Biochemist: A phenylalanine stands out in this site, on a helix beside the edge of a β-sheet. The target is aspartate kinase from a candidate division Zixibacteria bacterium, possibly just one domain of it.

Its sequence is: MADITLTKNVKVAEVVVHQVPDQPGIAAEIFGQLGQRGFNVELVISSPGVGKHANISFAVKIDELDDVLKVLEELKPDINFEKVSYRENIGLLTLSWHMLSSQPGSAGRIFGTLSKKGINIQSISTSLSSITVVVRVDQIDEAEACLKEEFGI

The starting minibinder, 91 residues long, is: NDDEEYNNEVTIVLEYPKLVSKEEAIERLKFEFLGSEKFKKESPGLAKVLKKDLKIIEKSEEIRVGKFAITKLEINGKDKTIVRLQLKYKN

Folding the sequences together gives this model.
Amino acid sequence: MADITLTKNVKVAEVVVHQVPDQPGIAAEIFGQLGQRGFNVELVISSPGVGKHANISFAVKIDELDDVLKVLEELKPDINFEKVSYRENIGLLTLSWHMLSSQPGSAGRIFGTLSKKGINIQSISTSLSSITVVVRVDQIDEAEACLKEEFGI
Amino acid sequence: NDDEEYNNEVTIVLEYPKLVSKEEAIERLKFEFLGSEKFKKESPGLAKVLKKDLKIIEKSEEIRVGKFAITKLEINGKDKTIVRLQLKYKN
Repeated sequence: MADITLTKNVKVAEVVVHQVPDQPGIAAEIFGQLGQRGFNVELVISSPGVGKHANISFAVKIDELDDVLKVLEELKPDINFEKVSYRENIGLLTLSWHMLSSQPGSAGRIFGTLSKKGINIQSISTSLSSITVVVRVDQIDEAEACLKEEFGI
Repeated sequence: NDDEEYNNEVTIVLEYPKLVSKEEAIERLKFEFLGSEKFKKESPGLAKVLKKDLKIIEKSEEIRVGKFAITKLEINGKDKTIVRLQLKYKN
């Protein structure tokens, strides 16, 4: 019997590394260094920067944020990114189900449900069995309730 | 008069654990994001644009489809495939 689950994590921070050189292996070095320290990094998103650069966003546990920032500052001379920014006013909602990838439009259904309630969605990340949305922490309880109702949880 | 401004932005990321063709990645994106009947009514042309105009979308031009504007579609991979779709939308 496969049940749909919805989990909420408000103990995260978003980290953005700005203007990372868009070269092979640079992102792998950043996450390799973080992984060596045991930091769990989620929701990696690359977006274009200026020139041949990119901005890399990811989520970390909020109680690990300061240590992650220290590692990034240690890497700055070698990787030559511009700056690091972060914000702590976000949370994650993850919908999990074994059959999720076989259901048409689950991500759009989540998006439509939340957007119609005026809940801002910063990103939606999908895998074979889960969908994670990033929302502001001050809207996450409302978002959780809406998704529970929509998916019968 | 100013109700038509795109004032919201969302990034949709699909991660596939295998390297797949761009065509398969687009079909997964269409299935996972655009496959619900409710959402199809709000975005009737979006699926068609994603398949038909892939080369235009990959050039990072803004493409308006109803209340949505596609501002980026990237499909990248080495050991896995990552599809990233950025949308602006009215609401």

How do they fit together?

Structural biologist: All the structures and outcomes here are predictions, and real binding may differ. The binder's first strand pairs with the target strand running from Gln122 to Thr126. That phenylalanine, the target's Phe111, meets the binder's Val10, Phe33 and Phe39, among others.

Biochemist: Take E32L. In the binder's first helix, Glu32 makes backbone hydrogen bonds to the target's Ser106 and Ala107. What does leucine do?

Structural biologist: The mutant outperforms the start in silico by a wide margin and becomes the parent sequence. Leu32 keeps those bonds and adds one to the target's Gly108, as the binder's Phe33 loses its own. The binder's Ile12 and Phe33 also come to rest on the target's Ile124. Leucine probably suits this sheltered spot because it brings no charge to bury.

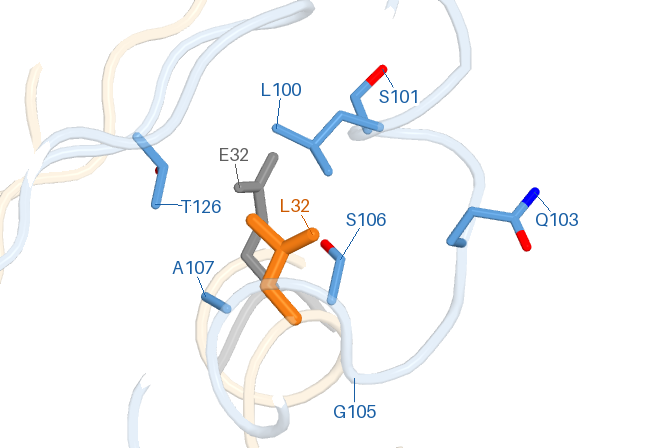
E32L near the target's Ser106, Ala107 and Thr126, with the old side chain gray, the new one orange and target residues blue. Each close-up shows one of several predicted models, with close polar atoms joined by dashes; the text counts only contacts that most of the models share.

Biochemist: What about L73E? Leu73, in the binder's second strand, has no lasting contact with the target.

Structural biologist: In silico it outperforms the parent sequence, so Glu73 is carried forward. It makes no lasting contact either. Elsewhere, the binder's Arg28 reaches the target's Ser101, and the binder's Arg64 forms a salt bridge with the target's Asp22, so the benefit may be indirect.

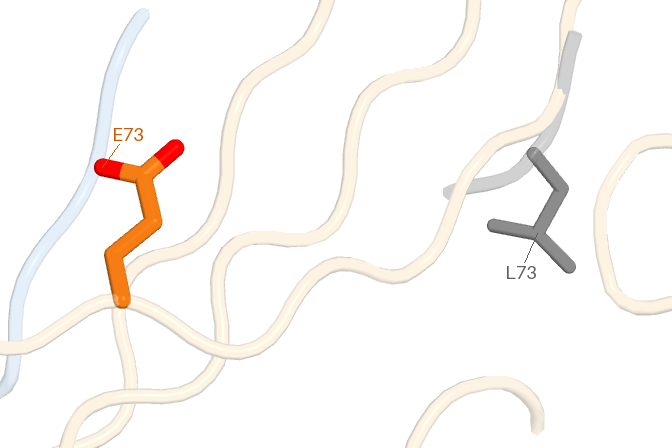
L73E, with the old binder laid onto the new pose and no target residue close enough to draw.

Biochemist: Lys38, in the binder's second helix, lies against the target's Gly112 and Thr113 and forms a salt bridge with Glu150, though the target's like-charged Lys116 is close. How does K38I fare?

Structural biologist: It underperforms in silico, and Lys38 stays. Isoleucine rests on the target's Arg109 and Gly112 but cannot pair with Glu150, and the binder's Arg64 loses its salt bridge too. The attraction to Glu150 seems to outweigh any repulsion from Lys116.

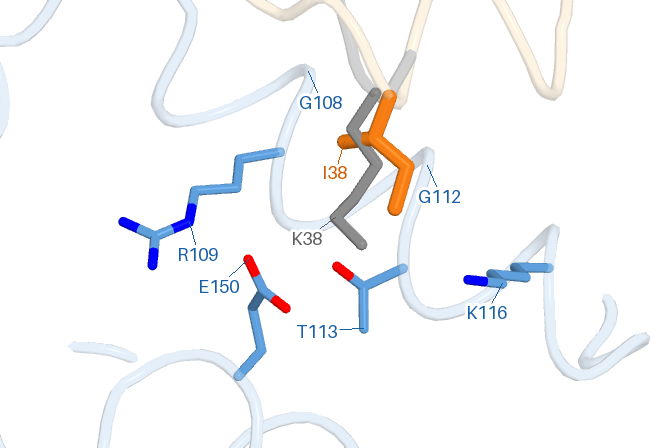
K38I beside the target's Arg109, Gly112, Thr113, Lys116 and Glu150.

Biochemist: And N8P? Asn8, in the binder's first strand, makes no persistent contact with the target.

Structural biologist: This mutant underperforms badly in silico and is dropped. Pro8 also stays clear of the target, and the Arg64 salt bridge disappears. Proline lacks a backbone NH and could disturb the strand, but the contacts do little to explain so large a loss.

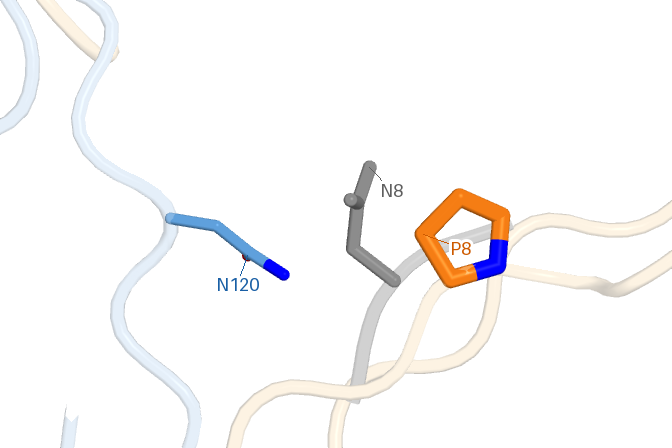
N8P near the target's Asn120.

Biochemist: Does N8L, replacing the same noncontacting asparagine, behave differently?

Structural biologist: It too underperforms heavily in silico, so Asn8 remains. Leu8 finds no partner, the binder's Leu14 leaves the target's Thr126, and the Arg64 bridge is again absent. Proline's backbone therefore cannot be the whole explanation. Asparagine may help shape the start of the pairing strand, though that is an inference.

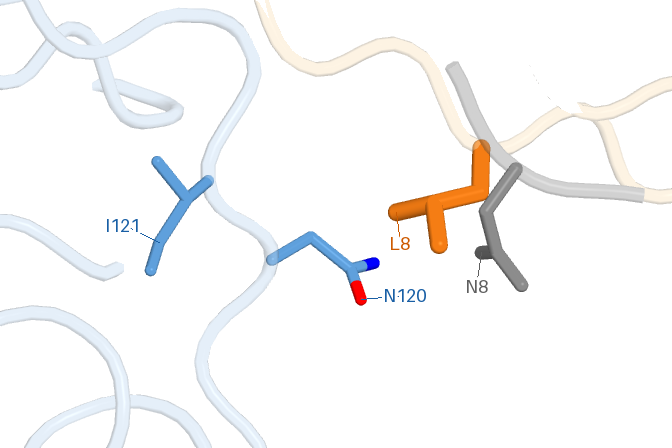
N8L near the target's Asn120 and Ile121.

Biochemist: Val65 sits in a binder loop, without a regular partner on the target. What comes of V65D?

Structural biologist: The mutant outperforms the parent sequence in silico and takes its place. Asp65 only grazes the target's Pro48, while the binder's Lys38 now lies against Glu150 as well as pairing with its charge. An exposed loop may prefer aspartate to valine, but no substantial new contact at this position accounts for the gain.

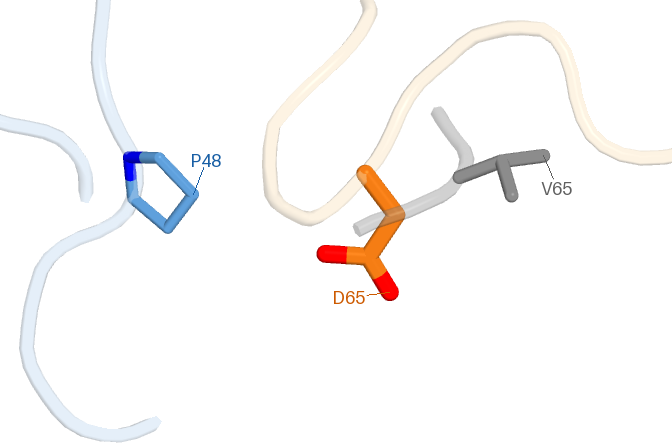
V65D near the target's Pro48, with the old binder laid onto the new pose.

Biochemist: In the binder's first strand, Val10 nestles against the target's Phe111 and Ile121. What happens with V10N?

Structural biologist: In silico, asparagine underperforms, and valine is kept. Asn10 still touches Phe111 but trades packing against Ile121 for a hydrogen bond to its backbone. The binder's Arg84 also slips off the target's Ile45. A polar amide is probably a poor exchange for nonpolar contact in this greasy patch.

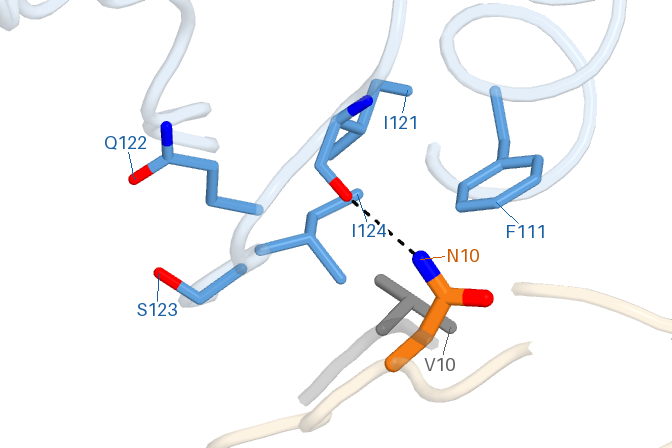
V10N beside the target's Phe111, Ile121 and Ser123.

Biochemist: The binder's Leu32 now rests on the target's Thr126, alongside its backbone bonds to Ser106, Ala107 and Gly108. How about L32M?

Structural biologist: The two are level in silico, so the parent sequence keeps leucine. Met32 preserves those interactions and also leans on Ala107. Either nonpolar side chain appears to fill the space adequately.

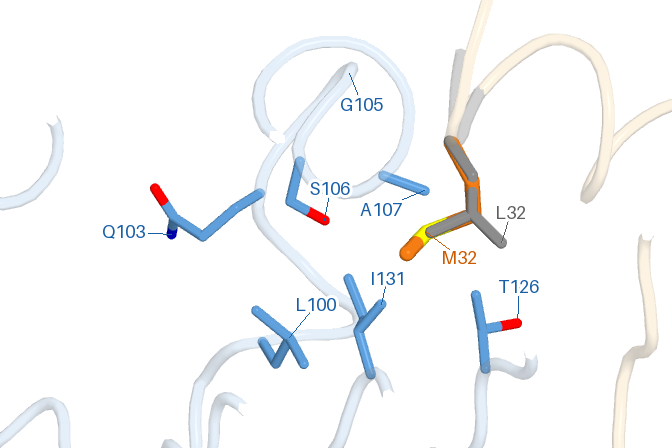
L32M among the target's Ser106, Ala107 and Thr126.

Biochemist: Phe39, in the binder's second helix, covers the target's Gly108 and Phe111. What does F39L show?

Structural biologist: It makes no real difference in silico, and Phe39 stays. Leucine covers the same residues, while the binder's Glu42 gains a salt bridge to the target's Lys116 and the first strand loses touch with the target's Ile45. Nonpolar bulk seems sufficient here, with or without a ring.

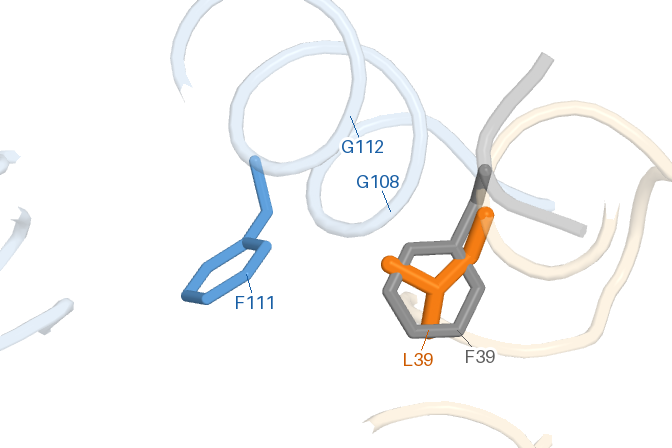
F39L against the target's Gly108, Phe111 and Gly112.

Biochemist: Arg84, in the binder's third strand, lies along the target's Ile45 and Ser46 and hydrogen-bonds to the Ser46 backbone. What is the effect of R84Q?

Structural biologist: This mutant matches the parent sequence in silico and is not adopted. Glutamine gives up Ile45 but keeps both interactions with Ser46, which suggests that the positive charge is dispensable.

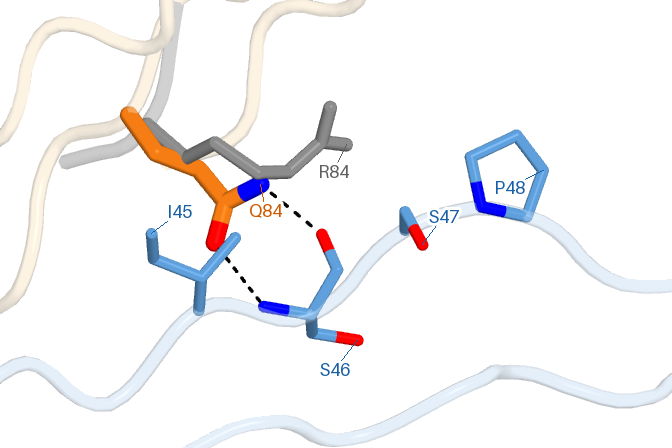
R84Q beside the target's Ile45, Ser46 and Ser47.

Biochemist: From a binder loop, Asn76 touches the target's Asn40 and Val41 and hydrogen-bonds to the Val41 backbone. And with N76A?

Structural biologist: Alanine underperforms in silico, so asparagine is retained. Ala76 has no lasting hold on the target, and the binder's neighboring Ile75 comes away from the target's Val44. The amide likely anchors this edge of the interface, which a methyl group is too short and nonpolar to do.

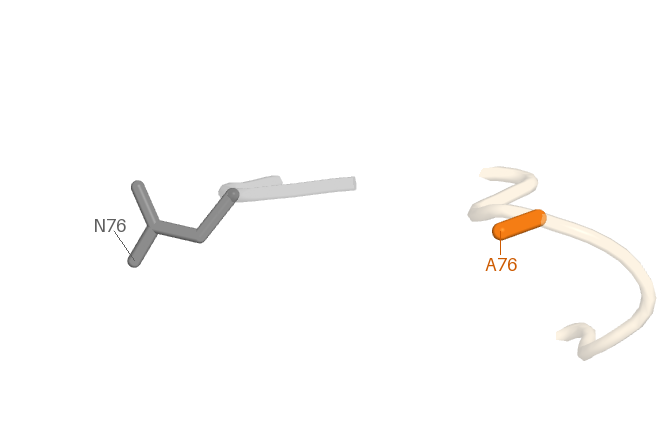
N76A, with the old binder laid onto the new pose and no target residue near enough to show.

Biochemist: By now the binder's Glu73 just brushes the target's Ala27. Does E73D matter?

Structural biologist: The result in silico is essentially unchanged, and glutamate stays. Aspartate skims the target's Ala27 and Ala28. With so little contact, the length of the acidic side chain seems unimportant.

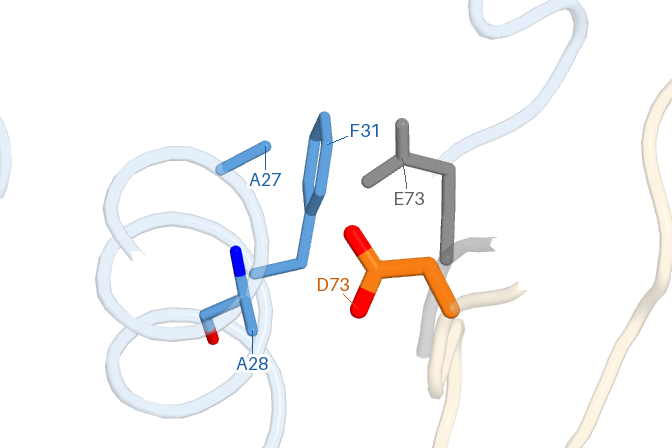
E73D near the target's Ala27, Ala28 and Phe31.

Biochemist: R84L replaces the binder arginine that lies on the target's Ile45 and Ser46 and bonds to the Ser46 backbone. How does that go?

Structural biologist: It is a tie in silico, leaving Arg84 in place. Leucine gives up the hydrogen bond and settles against the target's Ile45 and Ser47. Taken with glutamine, this suggests that neither the charge nor that bond is essential.

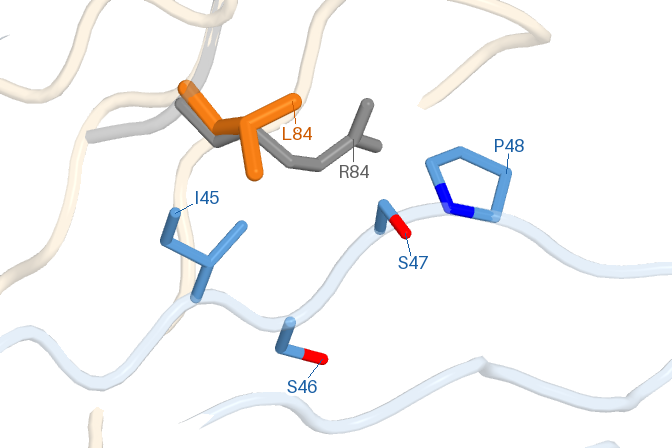
R84L alongside the target's Ile45, Ser46 and Ser47.

Biochemist: What about K38P? The binder's lysine is touching the target's Gly112, Thr113 and Glu150, with its salt bridge intact.

Structural biologist: Proline underperforms in silico and is set aside. It scarcely reaches Gly112 and may strain the helix. Like isoleucine, it forfeits the pairing with Glu150, the likeliest shared cause.

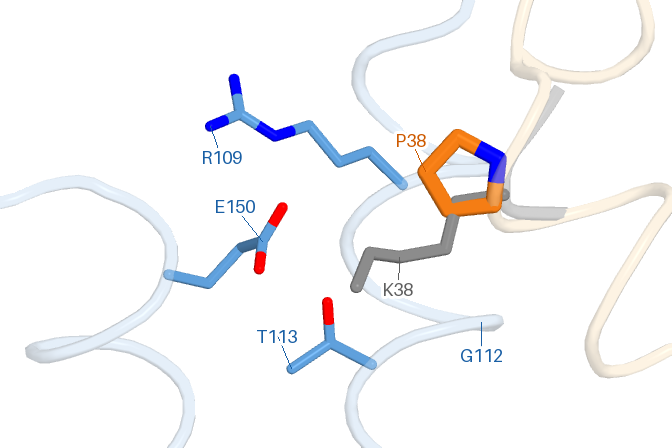
K38P near the target's Gly112, Thr113 and Glu150.

Biochemist: Glu15, in the binder's first strand, makes a backbone hydrogen bond with the target's Thr126. What does E15L do?

Structural biologist: In silico it performs on a par with the parent sequence, which keeps Glu15. Leucine holds the same bond, and the binder's Val13 gains another to Thr126. Since the contact runs through the backbone, the side chain probably matters little.

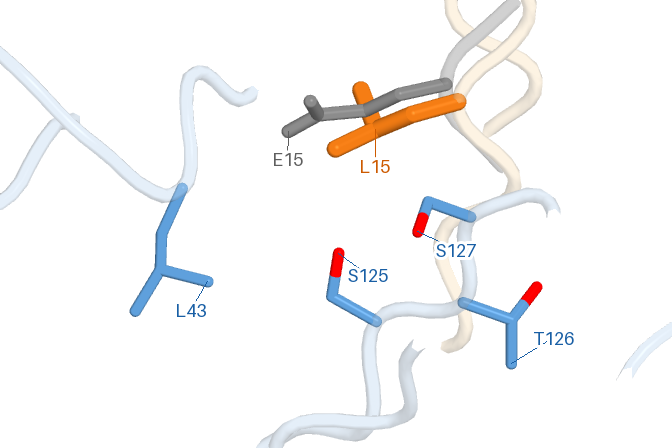
E15L near the target's Ser125, Thr126 and Ser127.

Biochemist: Which design comes out best overall?

Structural biologist: The one carrying E32L, L73E and V65D. It far outperforms the start in silico, and its interface is predicted with confidence.

Its sequence is: NDDEEYNNEVTIVLEYPKLVSKEEAIERLKFLFLGSEKFKKESPGLAKVLKKDLKIIEKSEEIRDGKFAITKEEINGKDKTIVRLQLKYKN

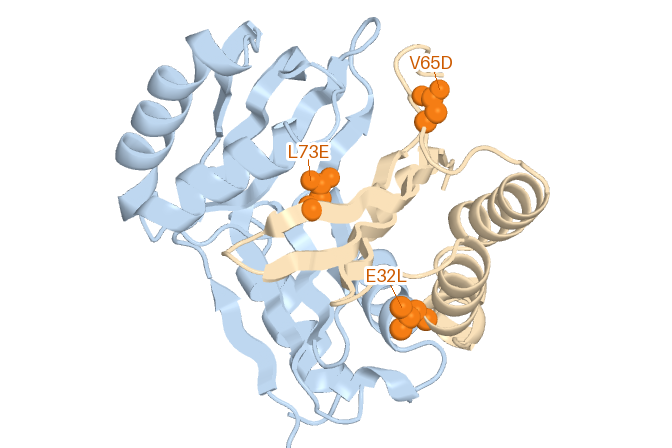
The final complex, with the target pale blue, the binder pale orange and the side chains that differ from the start as orange spheres.

Biochemist: So what does this target want from a binder?

Structural biologist: The predictions favor a strand, binder residues 11 to 15, that pairs backbone to backbone with the target's Gln122 to Thr126, and a helix end whose backbone meets the target's Gly105 to Gly108. There, binder position 32 does well with leucine or methionine. The target's Phe111 is best served by nonpolar neighbors: valine at binder position 10, and phenylalanine or leucine at 39.

At the rim, they favor the binder's Lys38 facing the target's Glu150, and the binder's Asn76 bonded to the backbone of the target's Val41. Acidic residues at binder positions 65 and 73 help for less obvious reasons, while 15 and 84 tolerate the substitutions tried. The predictions argue against glutamate at 32, asparagine at 10, alanine at 76, isoleucine or proline at 38, and especially proline or leucine in place of Asn8, even though it makes no lasting contact with the target.